# Refining a nanobody against an HDIG domain-containing protein

The target was an HDIG domain-containing protein from Gammaproteobacteria.

Target sequence: MSDIIKEIEALYLDYGSQTYEEKCSQLQHAQQCGTLAIEQGFDDELALAAFLHDIGHFIAQRNNTKGFTDFGHPAHDNIGAAFLAKHGFSRRIVMLVKEHVKVKRYLAASQPGYLEQLSHASKITLTQQGGAMTAQEVENYQKIAHLKDILTLRTLDDSGKLPQMTCKPLSYWLIQIAEHLRCK

Starting nanobody, numbered sequentially rather than by an antibody scheme: QVQLVESGGRLVQTGGSLRLSCAASGDLSSIRRMGWFRQAPGKEREFVAAIFRRTGSTYYADSVAGRFTISRDNAKNTVALQMNSLKPEDTAIYYCAANPNVLRINLFDYWGQGTQVTVSS

A model of the two together, with the target as the first chain:
Amino acid sequence: MSDIIKEIEALYLDYGSQTYEEKCSQLQHAQQCGTLAIEQGFDDELALAAFLHDIGHFIAQRNNTKGFTDFGHPAHDNIGAAFLAKHGFSRRIVMLVKEHVKVKRYLAASQPGYLEQLSHASKITLTQQGGAMTAQEVENYQKIAHLKDILTLRTLDDSGKLPQMTCKPLSYWLIQIAEHLRCK
Amino acid sequence: QVQLVESGGRLVQTGGSLRLSCAASGDLSSIRRMGWFRQAPGKEREFVAAIFRRTGSTYYADSVAGRFTISRDNAKNTVALQMNSLKPEDTAIYYCAANPNVLRINLFDYWGQGTQVTVSS
């Protein structure tokens, strides 16, 4: 097992028990998002992005990055994306992780009923992140490349918050990471 | 189109056990999740348990966790709900449900007609 796989394992084992005010732990959230992607029949790379999307919280905590709240780190999307890019993850995974917070603001503005269906924690973090997009922001965002993938990952993120769900274990996801990095 | 048929509902004593079964037929290739809901008289229908087709992952409502077990037989296209330590509060019509979209957590597209479970004191 390579040094990066051991590092990622340690991040999830050391920091993954936190809930950030959700109904499940961050490790459970990651496992649920990845498992739901498998269940919906999405490709392996998207499932892996779904598992990894919140890794930036753990990196920020390990590095003592200022700005943590009870709901995690507000820049975890950028921190996680930078970490994954540095360690050779695909551009697609990096982009999905980077965009998963901003797209929540897009959906809150553009999809009727979306805001009402967000978890309590996600409603709070939405406000901290700037609230629903303006009409101009929506117009610009709807034109970005790869929006379908970004929306799909966001839907997985919103769905993976069940209090208890049996899932593919951390060991499964570490194998998937190793395969992803080998095939690059 | 998917059809769901429940069986196994009956009267049981408090503390007893009961097994419900749900048989699925029709176009099964699109079904990704099956589950059970229940509705007591005068109450809204509530989620009980679900199981996913590909991984066998499960999840339960808090009110039944540890007492009820959902299981599947993909070869027979059936799902079962084993209900142990039954309480009068478990009295309800139990509905089997299924859907093709697991990302709609509380939304199921196909429903059975229901089977009555009555738990006497």

Every structure and outcome below reflects a computed view of the interface, and none was measured in a lab.

## Round 1: Threonine 55 to valine

When threonine 55 in the binder's CDR2 loop was changed to valine, predicted affinity for the target rose. Thr55 had rested against the target's Glu39 and Lys168, hydrogen bonding to Glu39 through both side chain and backbone. Valine gave up the side-chain bond, kept the rest and added packing against the target's Thr35 and Ile38. The backbone of binder Gly56 also bonded to Glu39.

Valine has a methyl where threonine has a hydroxyl, so a small nonpolar group probably suited this face of the helix better. The Val55 design became the running best.

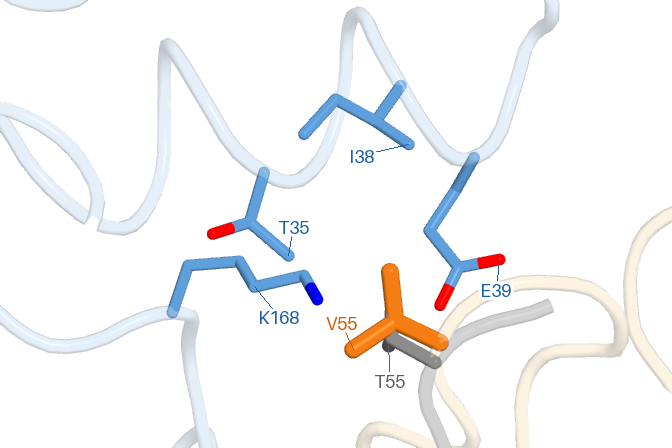
Threonine 55 (gray) to valine (orange), with target residues Thr35, Ile38, Glu39 and Lys168 in blue. Here and below, any dashes link polar atoms that lie close in one sampled model; the text counts only contacts that most of the models share.

## Round 2: Tyrosine 59 to alanine

In the modelled complex, tyrosine 59 to alanine was an affinity-reducing substitution. The tyrosine had covered the target's Leu162 and Met165, whereas alanine reached only Met165. New contacts appeared nearby, including a backbone hydrogen bond between binder Tyr60 and target Gln164, but they apparently could not replace a broad ring on a hydrophobic patch. Tyr59 stayed.

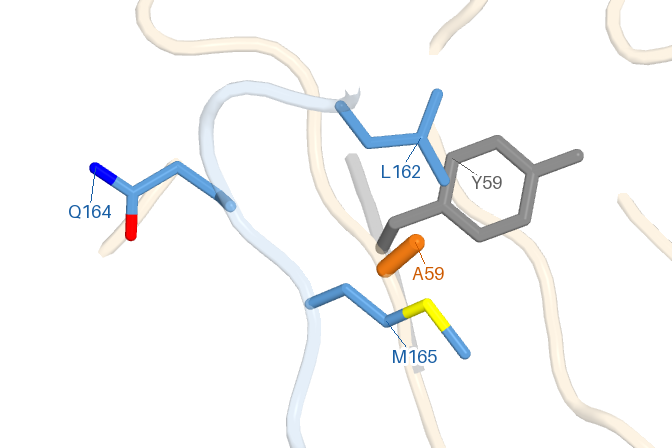
Tyrosine 59 to alanine, beside the target's Leu162, Gln164 and Met165.

## Round 3: Arginine 54 to histidine

Relative to the running best, arginine 54 to histidine was predicted to be detrimental to binding. Arg54 had lain against the target's Glu39 and Gly41, where a helix ends, and its backbone had bonded to Glu39. Histidine kept only the packing on Glu39. A shorter, mostly neutral side chain may have been a poorer partner for this acidic spot, and Arg54 was retained.

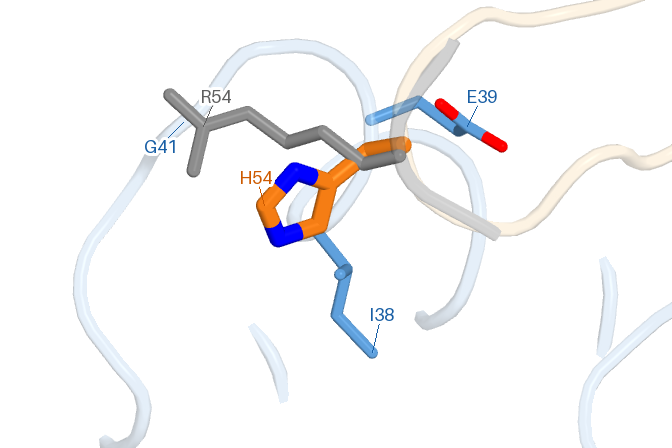
Arginine 54 to histidine, with target residues Ile38, Glu39 and Gly41.

## Round 4: Valine 55 to arginine and leucine 103 to tryptophan

When valine 55 to arginine and leucine 103 to tryptophan went in together, predicted affinity fell sharply. Val55 had fitted against the target's Thr35, Ile38, Glu39 and Lys168, while Leu103 in CDR3 had nestled among the target's Phe42, Thr155 and Leu156. The variant could not be placed reliably on the target. Both replacements were much larger, making crowding plausible, but neither could be blamed individually. Both were dropped.

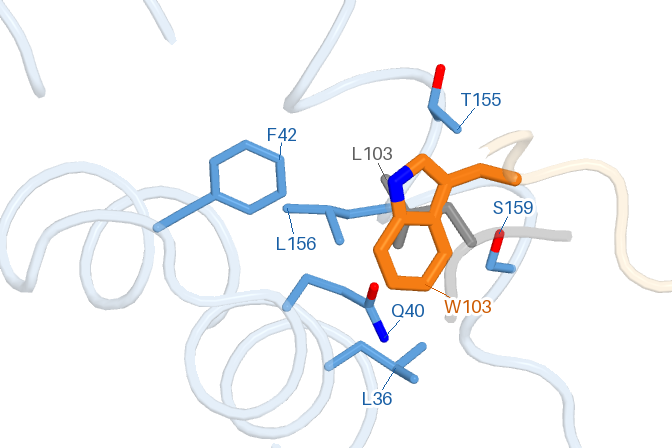
Leucine 103 to tryptophan, with target residues including Phe42, Thr155, Leu156 and Ser159.

## Round 5: Phenylalanine 52 to tyrosine

For the bound nanobody, phenylalanine 52 to tyrosine was computed to be roughly affinity-neutral. Either ring sat against the target's Leu36, Glu39 and Met165. The added hydroxyl found no hydrogen-bonding partner on the target, which may be why it mattered so little. The running best was unchanged.

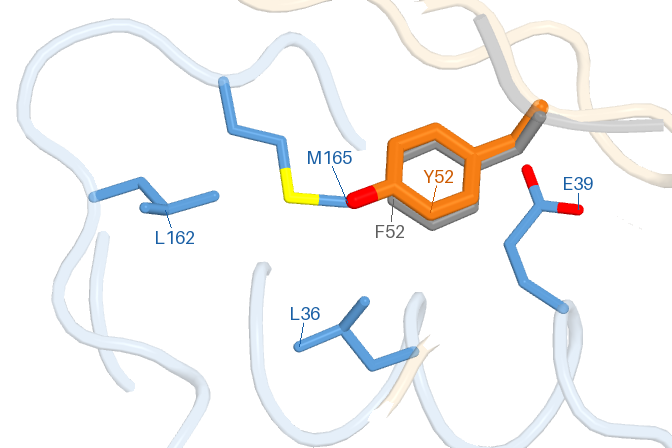
Phenylalanine 52 to tyrosine, near the target's Leu36, Glu39, Leu162 and Met165.

## Round 6: Isoleucine 105 to valine

Isoleucine 105 to valine was expected to be about neutral for binding, compared with the running best. Although a carbon smaller, valine touched the same target residues, Ser159 and Leu162. This CDR3 position seemed to accept either branched hydrophobic side chain, and with nothing gained, Ile105 remained.

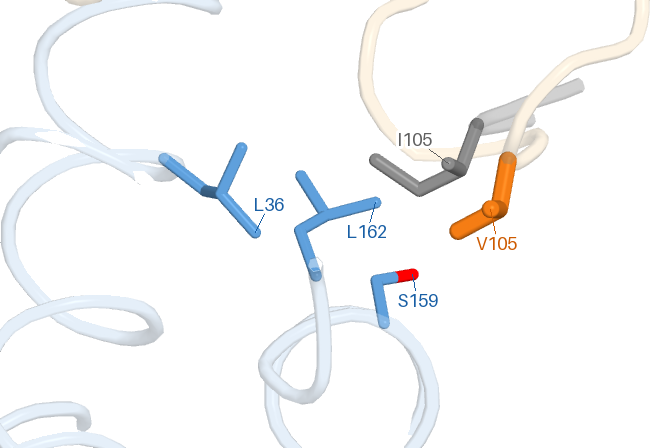
Isoleucine 105 to valine, with target residues Leu36, Ser159 and Leu162.

## Round 7: Threonine 58 to serine

When binder threonine 58 was changed to serine, predicted affinity held about steady. Thr58 had used its backbone to hydrogen bond with the backbone and side chain of the target's Thr166, and serine did the same. Losing a methyl presumably cost little because those bonds did not involve it. The substitution was not carried forward.

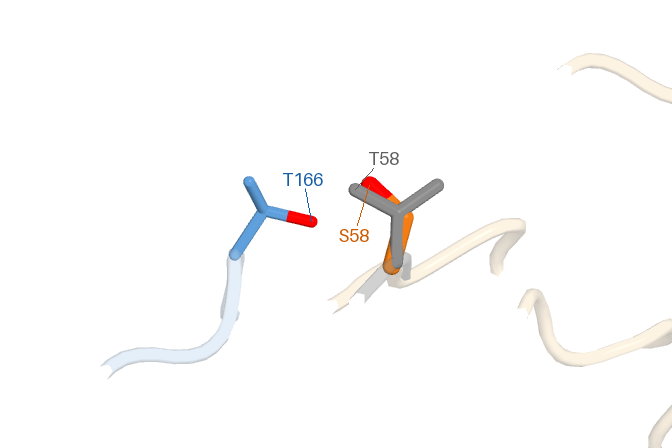
Threonine 58 to serine, next to the target's Thr166.

## Round 8: Arginine 54 to tyrosine and asparagine 101 to glutamine

In the modelled complex, arginine 54 to tyrosine with asparagine 101 to glutamine was a strongly affinity-reducing change. Tyr54 kept the backbone bond to the target's Glu39 but no longer packed against it or Gly41, and binder Arg32 lost its hold on target Gln40. Binder residue 101 only grazed Gln40, before and after.

The losses resembled those of round 3, which hinted at position 54, though the glutamine was never tested alone. Neither substitution was kept.

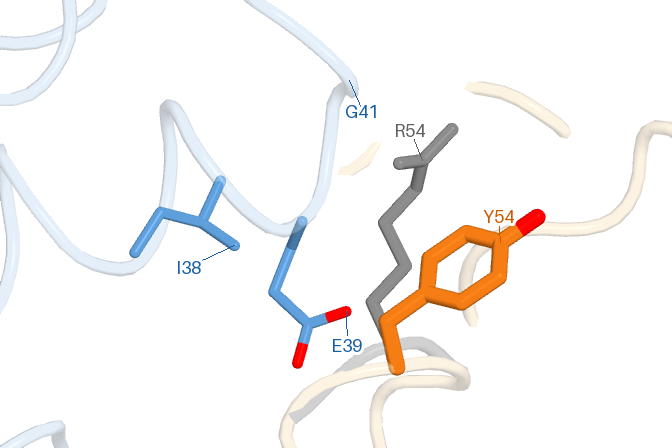
Arginine 54 to tyrosine, with the target's Ile38, Glu39 and Gly41.

## Round 9: Threonine 58 to phenylalanine and arginine 104 to lysine

Threonine 58 to phenylalanine, paired with arginine 104 to lysine, was predicted to benefit binding relative to the running best. Phe58 preserved the backbone bonds to the target's Thr166 and also laid its side chain against that residue. Binder position 104 made no lasting contact with the target in either form. Elsewhere, binder Arg54 bonded to the backbone of target Ile38, and the backbone of binder Ser57 to target Glu39.

The ring's extra packing was a plausible explanation, but an indirect effect of the lysine could not be excluded. Both substitutions entered the running best.

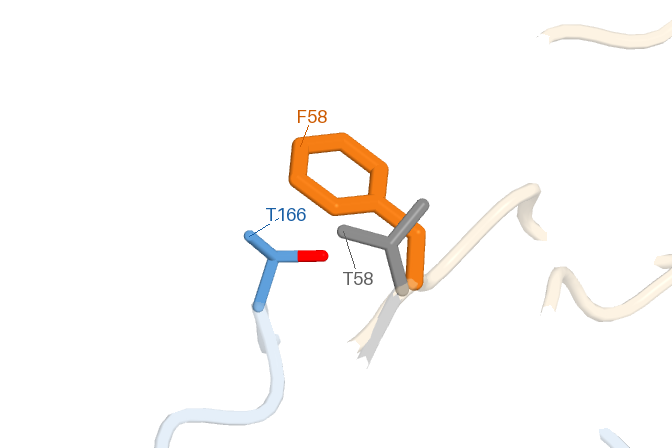
Threonine 58 to phenylalanine, beside target residue Thr166.

## Round 10: Phenylalanine 58 to tyrosine

When phenylalanine 58 was changed to tyrosine, computed affinity rose. Tyr58 made the same backbone bonds and the same packing with the target's Thr166, so the contacts did not explain the gain. A hydroxyl might simply have suited a ring that was partly exposed to water. Tyr58 was carried forward.

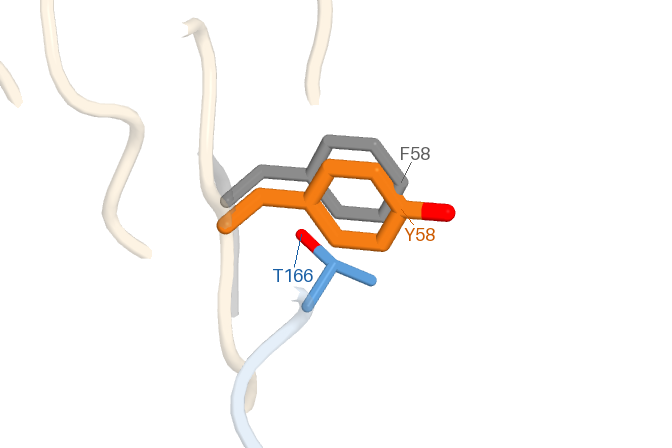
Phenylalanine 58 to tyrosine, with the target's Thr166.

## Round 11: Phenylalanine 52 to leucine

For the nanobody on its target, phenylalanine 52 to leucine was predicted to be affinity-enhancing. Leucine stayed against the target's Glu39 and Met165 but no longer reached Leu36. Around it, the binder's grip on Glu39 shifted: Arg32 gained packing and a bond to the glutamate's backbone, and the Arg53 backbone gained a bond, while Gly56 and Ser57 lost theirs.

Since phenylalanine and tyrosine had performed alike here, the smaller leucine may have let the loops settle in a way neither ring allowed. Leu52 joined the running best.

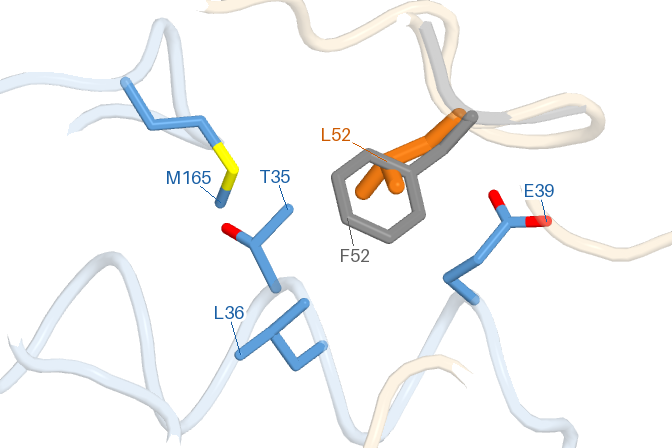
Phenylalanine 52 to leucine, among target residues Thr35, Leu36, Glu39 and Met165.

## Round 12: Valine 55 to leucine and valine 102 to isoleucine

Against the running best, valine 55 to leucine plus valine 102 to isoleucine was expected to harm binding. Leu55 reached the target's Lys168 but lost Thr35, while Ile102 added target Glu39 to its existing contacts with Leu36 and Gln40. Meanwhile, binder Arg32 let go of Glu39, and binder Leu52 came off target Met165.

Extra bulk at either position may have displaced these neighbours, so that new contacts came at the expense of old ones. Both valines stayed.

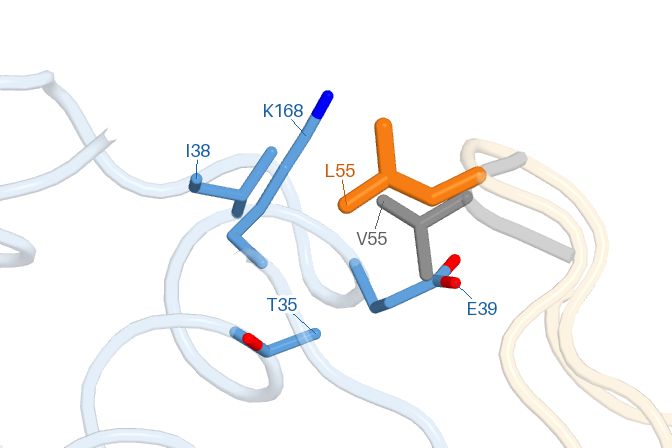
Valine 55 to leucine, with the target's Thr35, Ile38, Glu39 and Lys168.

## Round 13: Arginine 32 to aspartate

When arginine 32 in the binder's CDR1 was changed to aspartate, predicted affinity dropped steeply. Arg32 had leaned on the target's Glu39 and Gln40 and donated a hydrogen bond to the Glu39 backbone. The variant gave no trustworthy bound structure to inspect. Aspartate is short, cannot donate that bond and would bring negative charge toward a glutamate, any of which could have contributed. Arg32 was kept.

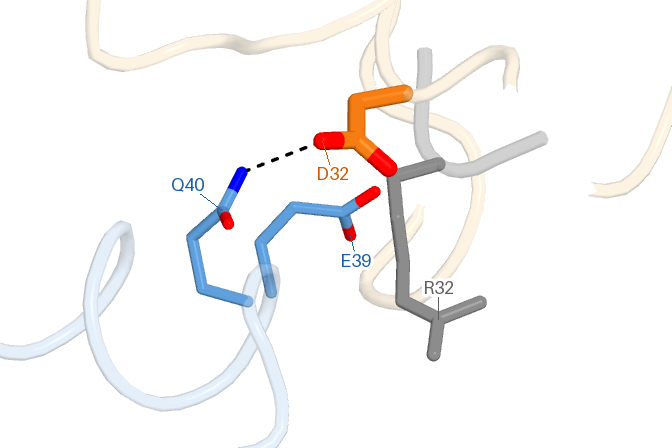
Arginine 32 to aspartate, near target residues Glu39 and Gln40.

## Round 14: Valine 102 to glutamine

In the computed complex, valine 102 to glutamine reduced affinity by a large margin. Val102 had touched the target's Leu36 and Gln40, with its backbone bonded to Gln40. Glutamine lost Leu36, and the backbone bond moved to target Ser159. Next door, binder Leu103 pulled away from the target's Phe42 and Leu156. A longer, polar side chain seemed to unseat this hydrophobic stretch of CDR3, and Val102 remained.

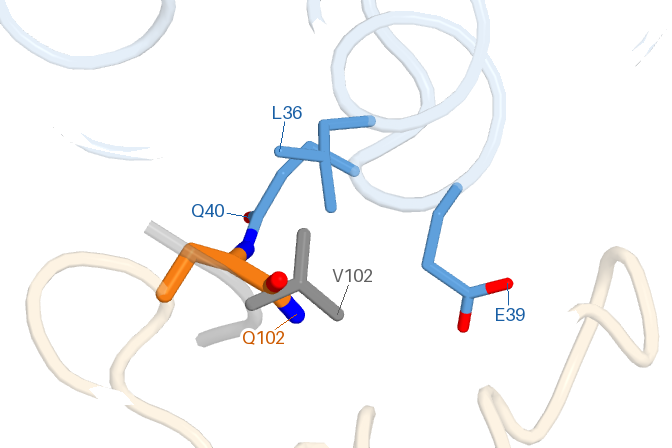
Valine 102 to glutamine, with the target's Leu36, Glu39 and Gln40.

## Round 15: Arginine 54 to proline and glycine 56 to threonine

Arginine 54 to proline, together with glycine 56 to threonine, was predicted to be highly detrimental relative to the running best. Arg54 had held the target's Glu39 through packing and a backbone bond, while Gly56 had only brushed target Thr166. The variant's position on the target was too uncertain to read contacts from.

Proline lacks a backbone amide hydrogen, and threonine disfavors some turn shapes open to glycine, so either could have distorted CDR2. Both were discarded.

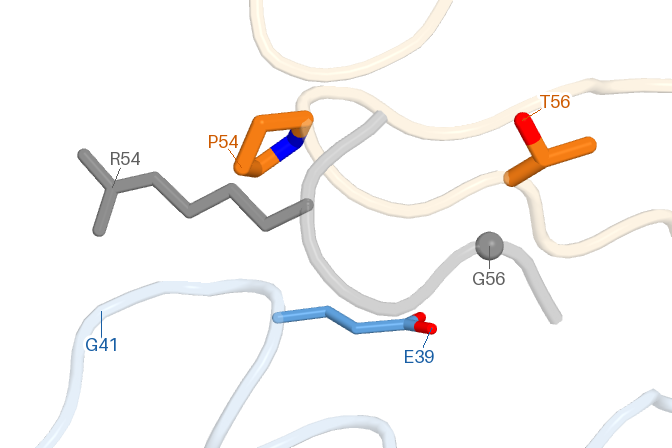
Arginine 54 to proline and glycine 56 to threonine, with target residues Glu39 and Gly41.

## Round 16: Proline 100 to threonine

When proline 100 was changed to threonine, predicted affinity stayed about level. The Pro100 backbone had bonded to the target's Gln40. Thr100 made no persistent contact, but the backbone of binder Asn101 took up a bond to Gln40, and binder Ile105 replaced Val102 against target Leu36. Such exchanges may have offset the losses, which included binder Arg32's contacts with target Glu39. The running best kept Pro100.

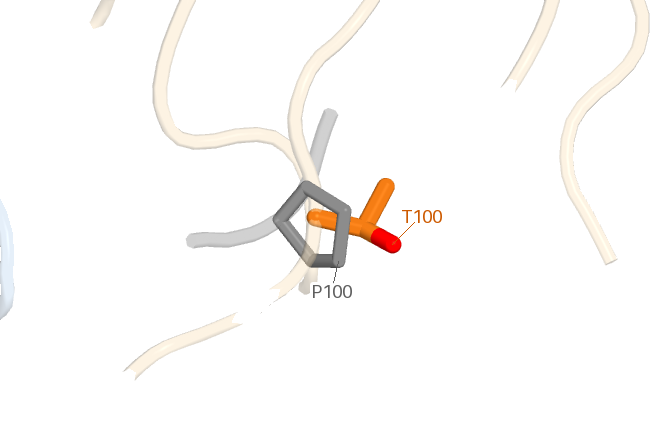
Proline 100 to threonine in the binder.

## The overall best design

The best design was the one from round 11: QVQLVESGGRLVQTGGSLRLSCAASGDLSSIRRMGWFRQAPGKEREFVAAILRRVGSYYYADSVAGRFTISRDNAKNTVALQMNSLKPEDTAIYYCAANPNVLKINLFDYWGQGTQVTVSS

It carried phenylalanine 52 to leucine, threonine 55 to valine, threonine 58 to tyrosine and arginine 104 to lysine. It was predicted to bind far better than the starting nanobody, and its interface was modelled with confidence.

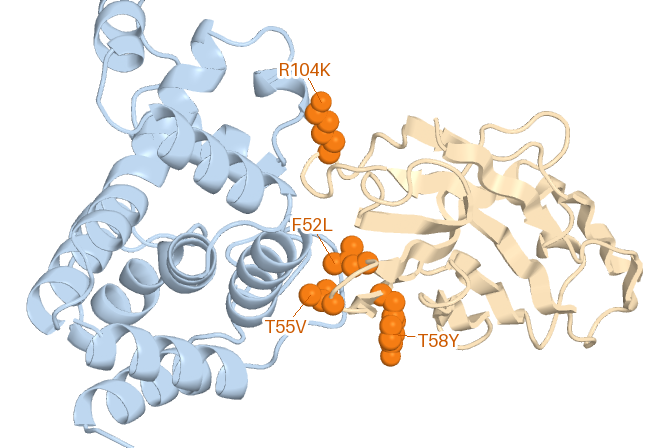
The whole final complex, with the target in pale blue, the binder in pale orange and the side chains that differ from the start as orange spheres.

## What this target wants from a binder

The predictions favored a binder that surrounded the target's Glu39 and Gln40 with hydrogen bonds, many from the CDR2 and CDR3 backbones, and kept arginine at binder positions 32 and 54. Nearby, they favored modest aliphatic side chains: leucine at 52 and valine at 55 and 102. Binder Leu103 covered the target's Phe42, Thr155 and Leu156, although it was never varied alone.

Along the target's loop from Leu162 to Thr166, the predictions favored aromatic residues, with binder Tyr58 adding packing to a backbone pairing and Tyr59 covering Leu162 and Met165. Binder position 105 accepted isoleucine or valine, and 100 accepted proline or threonine.

The clearest things to avoid were aspartate at binder position 32 and glutamine at 102, followed by histidine at 54 and alanine at 59. Paired substitutions that enlarged position 55 along with 102 or 103, or that replaced Arg54, also lowered predicted affinity, though their individual effects remained unresolved.